Interviewer: The target is a MarR family DNA-binding transcriptional regulator from Oxalobacteraceae: MSNPPPLFTLDTYQIEESIGYLLARSRAMLVKSSDESLMQYGITHAQGAILLMLSTGKYSTAADLARETYTDAASTKRMIDRLVARDLIKREPCANDRRLMKLHLTASGVELSKLVPQAFCGVLNKHFSAFSAEEIGFLKSMLRRLLASNAPPEKTH

The starting nanobody, numbered sequentially along its chain, is: QVQLVESGGGLVQAGASLRLSCAASGSSTINKPVLMGWYRQAPGKQRELVAAIFVGVPLINYADSVKGRFTISRDRAKNMVYLQMNSLKPEDTAVYYCNFINLWEGEEDDSWGQGTQVTVSS

The predicted pose of the binder on its target:
């Protein structure tokens, strides 16, 4: 059995039709709409995502947030510093490791985090209004498969 | 550029009241902030939030140390923000800064005043 031919070749590559380009433009459009939707609440889409992620209880450190968002540590720290300055997040030393700072939502942070899903859903419903539920299901499945197939090679834990 | 000017600071005895005012000028621009607040900085300490108004939601955030004693308010017509400070304590001694945050294309644009000194003697 020979190897299948590559799906992406030099002689068929067109930047405007590439998956990388389409994903980048699609993300940029959704980000712009999300920032516009959240502006009235005094937060950016990135800040809203941090509040929402902390609200789940699954994430509690700057490293967790940076890892999940594929964002560098310095940029993540700057966003967290702004949220702390506004008293939306508090830092506390971890009881088991004093060098580790845990992040918690304040009462105001919780209130804003409740508004974030509504804003994000509004943006998605607007931009995907021409899609069926089945099409969205396929899109999610394909994106999840892409992310899972390319997990870092050092996932030895 | 938005210019912020604080006023109303001074020296008072513990238990007294003060009212700080913040006026925005140069507002021929986009003077529609999304967050307006008061911060303070005591000698040797970092600047900390005192109170903030979130313009698009009915949310007013107070630092625990001032809750019940301080009240933030705004006058939309005059583009003014106030901080009523009651039952002042020596630990409230600090320079108080007004802050307006504007968002433009997903980026924050912070405006700060020069600060007004509040000194509370025992």
């Amino acid at each position: 059995m020979s190897n299948p031919p590559p799906l992406f070749t030099l002689d068929t590559y067109q930047i405007e039709e590439s998956i990388g380009y389409l994903l980048a433009r699609s993300r940029a459009m959704l980000v712009k709409s999300s920032d516009e939707s959240l502006m009235q609440y005094g937060i950016t889409h990135a800040q809203g995502a941090i509040l929402l992620m902390l609200s789940t209880g699954k994430y509690s450190t700057a490293a967790d947030l940076a890892r999940e968002t594929y964002t560098d540590a310095a940029s993540t720290k700057r966003m967290i510093d702004r949220l702390v300055a506004r008293d939306l997040i508090k830092r506390e030393p971890c009881a088991n490791d004093r060098r580790l700072m845990k992040l918690h939502l304040t009462a105001s942070g919780v209130e804003l985090s409740k508004l974030v899903p509504q804003a994000f859903c509004g943006v998605l419903n607007k931009h995907f209004s021409a899609f069926s539920a089945e099409e969205i299901g396929f899109l999610k499945s394909m994106l999840r498969r892409l992310l899972a197939s390319n997990a870092p090679p050092e996932k030895t834990h | 550029q938005v210019q912020l000017v604080e006023s109303g600071g001074g020296l008072v005895q513990a238990g007294a009241s003060l009212r700080l005012s913040c006026a925005a000028s140069g507002s021929s621009t986009i003077n529609k902030p999304v967050l307006m607040g008061w911060y303070r900085q005591a000698p040797g300490k970092q600047r900390e939030l005192v109170a903030a108004i979130f313009v698009g939601v009915p949310l007013i955030n107070y630092a625990d140390s001032v809750k019940g004693r301080f009240t933030i308010s705004r006058d939309r017509a005059k583009n003014m923000v106030y901080l009523q400070m009651n039952s002042l304590k020596p630990e409230d001694t600090a320079v108080y800064y007004c802050n307006f945050i504007n968002l433009w294309e997903g980026e924050e644009d912070d405006s700060w005043g020069q600060g007004t000194q509040v000194t509370v003697s025992s």

Designer: All structures and binding effects discussed here are computed predictions rather than measurements.

Interviewer: The binder's G56 shares a backbone hydrogen bond with target Q40, while its E108 hydrogen-bonds to target Q47 and forms salt bridges with R82 and R86. Is G56E/E108Q positive, negative or null for affinity?

Designer: Negative, by prediction. No reliable binding pose emerges. Losing glycine's flexibility or the charge facing the arginines could each be responsible.

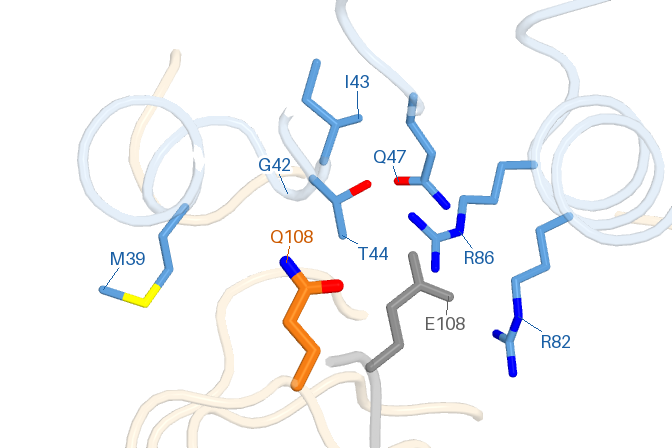
E108Q is overlaid on the earlier pose near target Q47, R82 and R86, with the old side chain gray, the new one orange and target residues blue. In every panel, a dashed line is a polar contact in that particular model; the text follows the consensus of the predictions, so the two can differ.

Interviewer: Binder V34 rests against target G42, and binder G106 grazes target D35 and T44. Is V34A/G106Y harmful or helpful?

Designer: Harmful, the prediction suggests, and the binder's placement is uncertain. Alanine may give up packing, or tyrosine may crowd CDR3.

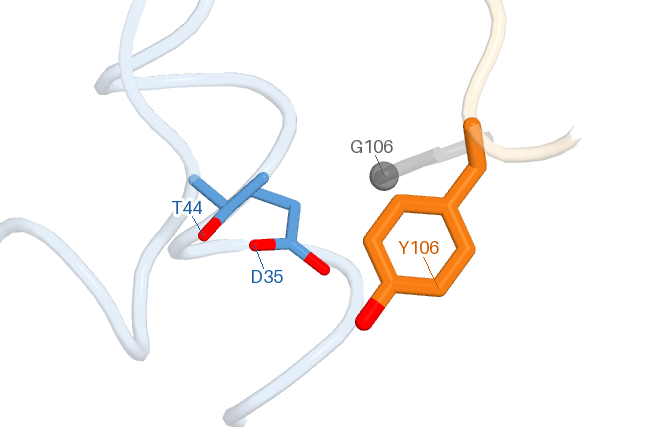
G106Y is overlaid on the earlier pose beside target D35 and T44.

Interviewer: Binder N61, in CDR2, hydrogen-bonds to target S108. Would binding suffer with N61S/G106Y?

Designer: Yes, it is expected to suffer, with no dependable pose. Two weaker designs now share G106Y, making it a suspect, although serine may also be too short to reach S108.

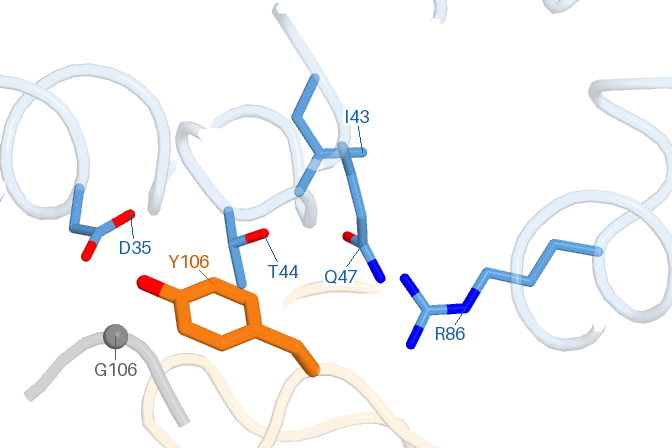
G106Y is overlaid on the earlier pose near target D35, T44 and Q47.

Interviewer: Binder D110, in CDR3 with G106, has no stable target contact. Is G106D/D110I predicted to be the better binder?

Designer: No, predicted worse, with its contacts unresolved. Aspartate might repel target D35, or isoleucine might remove a useful charge.

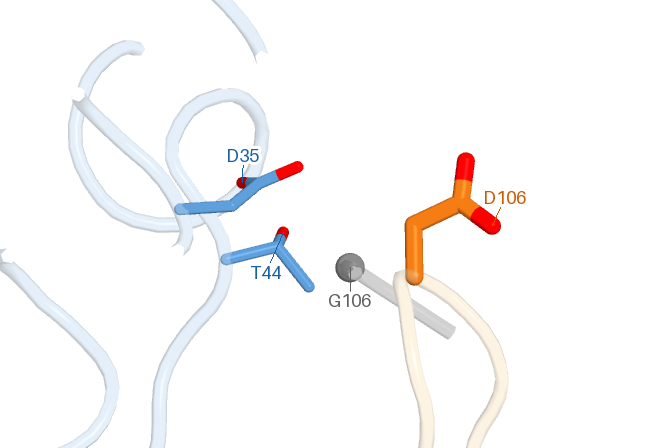
G106D is shown with target D35 and T44.

Interviewer: Binder V55, in CDR2, has no lasting contact, whereas E108 pairs with the target's arginines. How do you rate V55T/E108K?

Designer: Most likely negative for predicted affinity. The pose is unsettled, but lysine facing arginines suggests repulsion. The effect of V55T cannot be separated out.

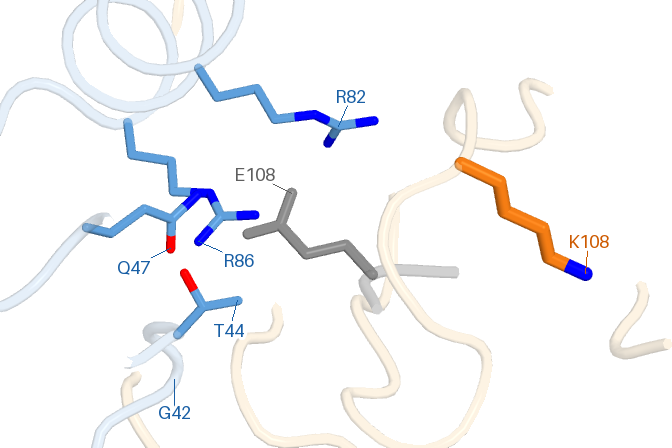
E108K is overlaid on the earlier pose near target Q47, R82 and R86.

Interviewer: Is E108R, replacing that same glutamate alone, harmful or helpful?

Designer: Harmful, as modelled, and no convincing complex forms. Reversing the charge probably turns attraction to target R82 and R86 into repulsion. The starting nanobody remains the best design so far.

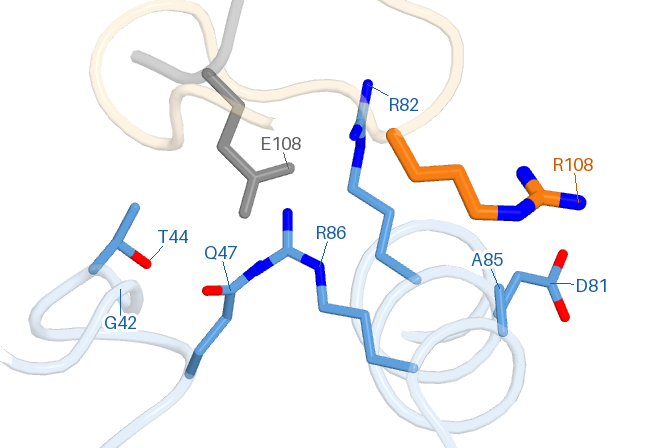
E108R is overlaid on the earlier pose near target Q47, R82 and R86.

Interviewer: Binder I101, in CDR3, lies against target R86. Would I101L make binding suffer?

Designer: No, predicted binding actually improves, so I101L is carried forward. Leucine keeps that contact, while binder L35 gains packing against R86 and binder V57 against target L112. Moving the side chain's branch point may let the surfaces settle closer.

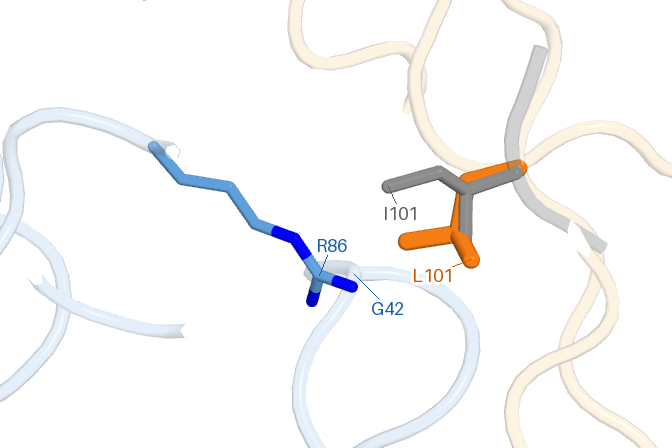
I101L is shown with target G42 and R86.

Interviewer: In CDR2, G56 bonds to the backbone of target Q40, and L59 touches target S108 and L112. Is G56Q/L59Q predicted to bind better?

Designer: No, predicted far worse, with no trustworthy pose. Glutamine could strain the loop at 56 or weaken hydrophobic packing against the target helix at 59.

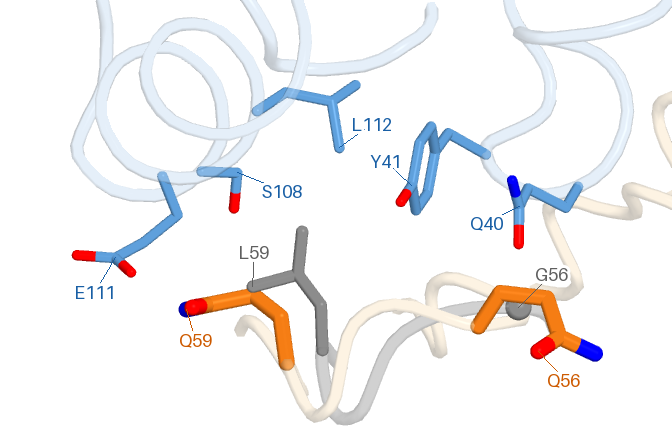
G56Q/L59Q is shown with target Q40, Y41, S108 and L112.

Interviewer: Binder D110 now just brushes target R86. Rate D110E for affinity.

Designer: Null, most likely: predicted binding is about the same, so it is not kept. The longer side chain forms a salt bridge with R86, but binder V57 loses target L112, perhaps cancelling the gain.

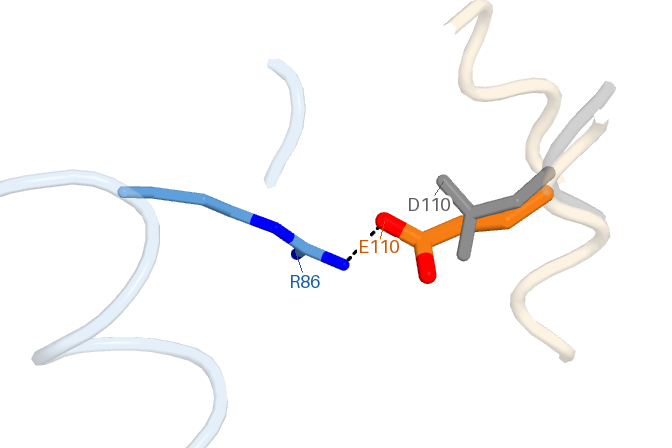
D110E is shown with target R86.

Interviewer: Is G56S/D110E, which also replaces the glycine bonded to target Q40, harmful or helpful?

Designer: Very harmful in the prediction, leaving the placement uncertain. Since D110E alone changes little, G56S is the likely cause. The loop may need a backbone shape that glycine adopts most easily.

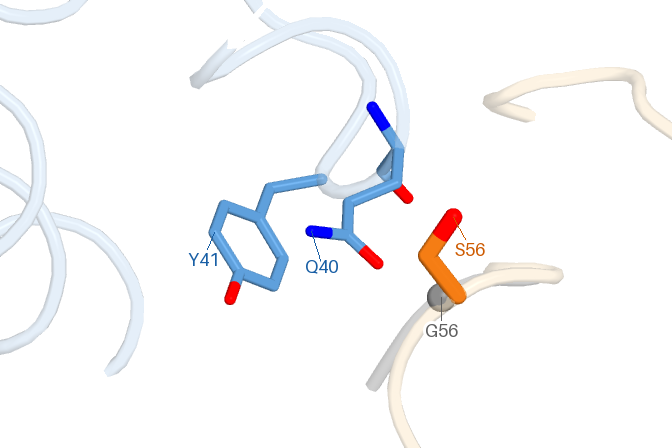
G56S is overlaid on the earlier pose beside target Q40 and Y41.

Interviewer: Binder E108 still engages target Q47, R82 and R86. Would binding suffer with E108D?

Designer: Yes, predicted binding suffers greatly, and no clear pose remains. Aspartate keeps the charge but is one carbon shorter, so this site seems to need reach as well as negative charge.

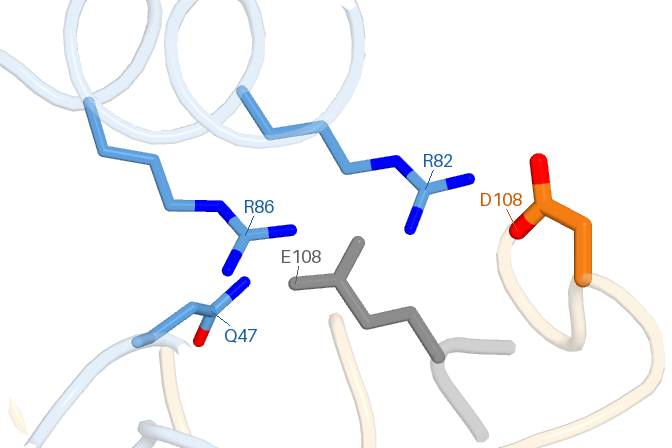
E108D is overlaid on the earlier pose near target Q47, R82 and R86.

Interviewer: Binder L59 sits against target S108 and L112, and binder L101 against target R86. Is L59R/L101I the better binder?

Designer: No, predicted far worse, with no reliable contacts to inspect. It undoes the earlier gain at 101, and charged arginine may also be a poor partner for L112.

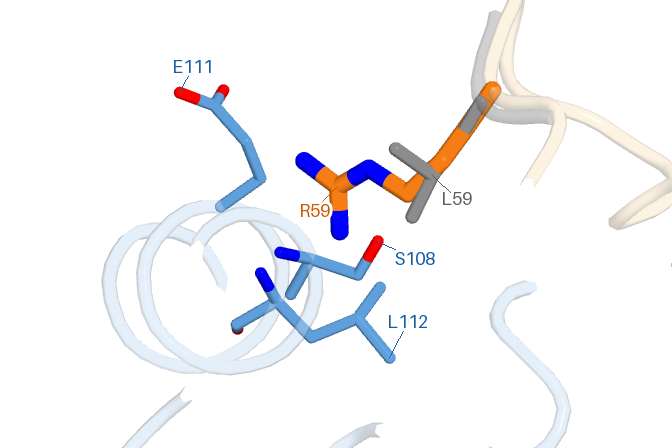
L59R is overlaid on the earlier pose near target S108, E111 and L112.

Interviewer: F54 in CDR2 contacts target L88 and L112, while L103 in CDR3 covers target M39, G42 and I43. How does F54Y/L103I rate?

Designer: Positive for predicted affinity, and both join I101L in the best design so far. Tyrosine keeps L112, trades L88 for target Y41 and hydrogen-bonds to target R86. Isoleucine retains leucine's partners and adds target T44. Elsewhere, binder L49 and N61 gain packing while L35, V57 and L59 lose some. The added hydroxyl, a closer fit at 103, or both could explain the improvement.

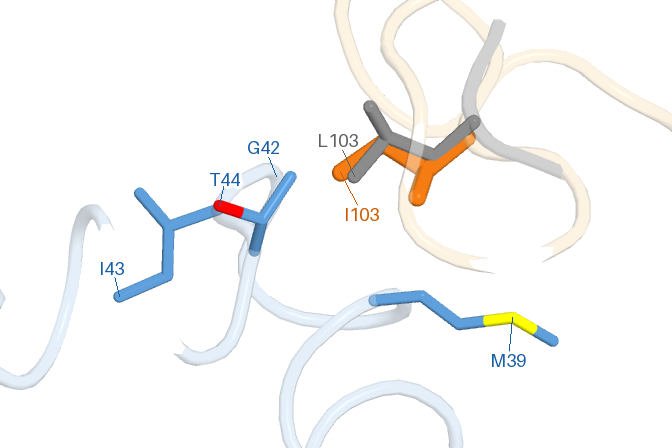
L103I is shown with target M39, G42, I43 and T44.

Interviewer: With binder I103 on that patch and D110 now forming a salt bridge with target R82, is I103W/D110R harmful or helpful?

Designer: Severely harmful, as computed, with no settled pose. Tryptophan may be too bulky for the patch, and arginine may repel R82.

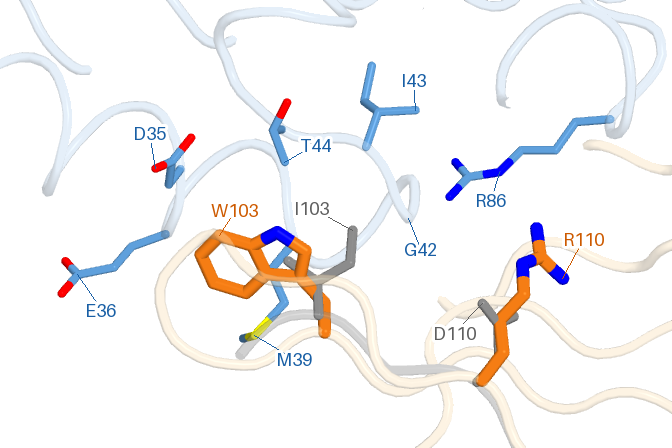
I103W/D110R is shown with target M39, G42, I43, T44 and R86.

Interviewer: In CDR1, P33 has no consistent contact and L35 only skims target R86. Would binding suffer with P33K/L35V?

Designer: No, it is predicted to improve, and both are kept. Lysine finds no steady partner, and valine only grazes target G42 and R86. Binder L59 regains target S108, but binder Y54 and V57 lose target Y41, and G56 loses its backbone bond. These contacts do not explain the gain.

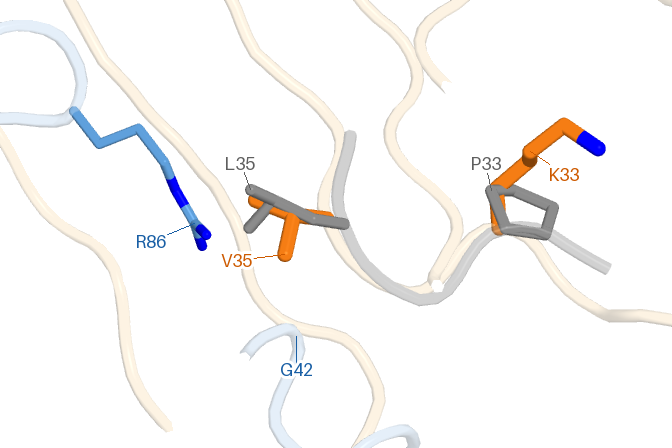
P33K/L35V is shown with target G42 and R86.

Interviewer: Which design is best overall?

Designer: P33K/L35V/F54Y/I101L/L103I, predicted to bind far better than the start, with a confidently modelled interface: QVQLVESGGGLVQAGASLRLSCAASGSSTINKKVVMGWYRQAPGKQRELVAAIYVGVPLINYADSVKGRFTISRDRAKNMVYLQMNSLKPEDTAVYYCNFLNIWEGEEDDSWGQGTQVTVSS

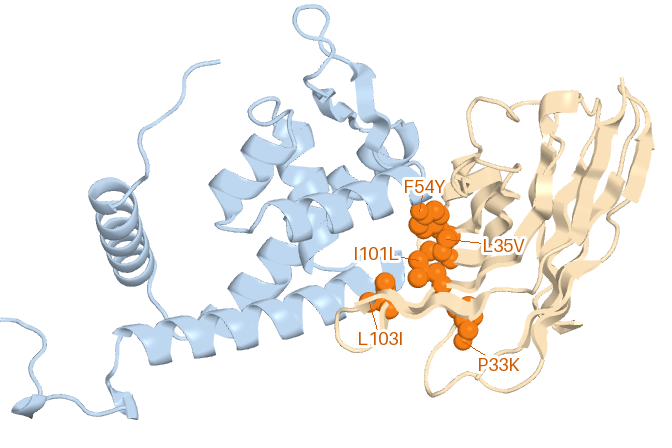
The final complex shows the target in pale blue, the binder in pale orange and the mutated side chains as orange spheres.

Interviewer: What does this target want from a binder?

Designer: The predictions favor acidic side chains facing target R82 and R86: glutamate specifically at binder position 108, and aspartate or glutamate at 110. They favor medium-sized hydrophobic residues in the binder, with leucine at 101, I103 against target M39 and the G42 to T44 loop, V34 beside target G42, and L59 against target L112.

Binder Y54 combines packing against L112 with a hydrogen bond to R86. Binder L49, N61 and D64 add polar links to target A85, S108 and K90, respectively. Glycine appears preferred at 56, although its backbone bond is absent from the final complex.

The predictions argue most directly against shortening E108 or reversing its charge. More tentatively, because those mutations come in pairs, they disfavor replacing G106, polar or charged residues at 59, and a bulky ring at 103.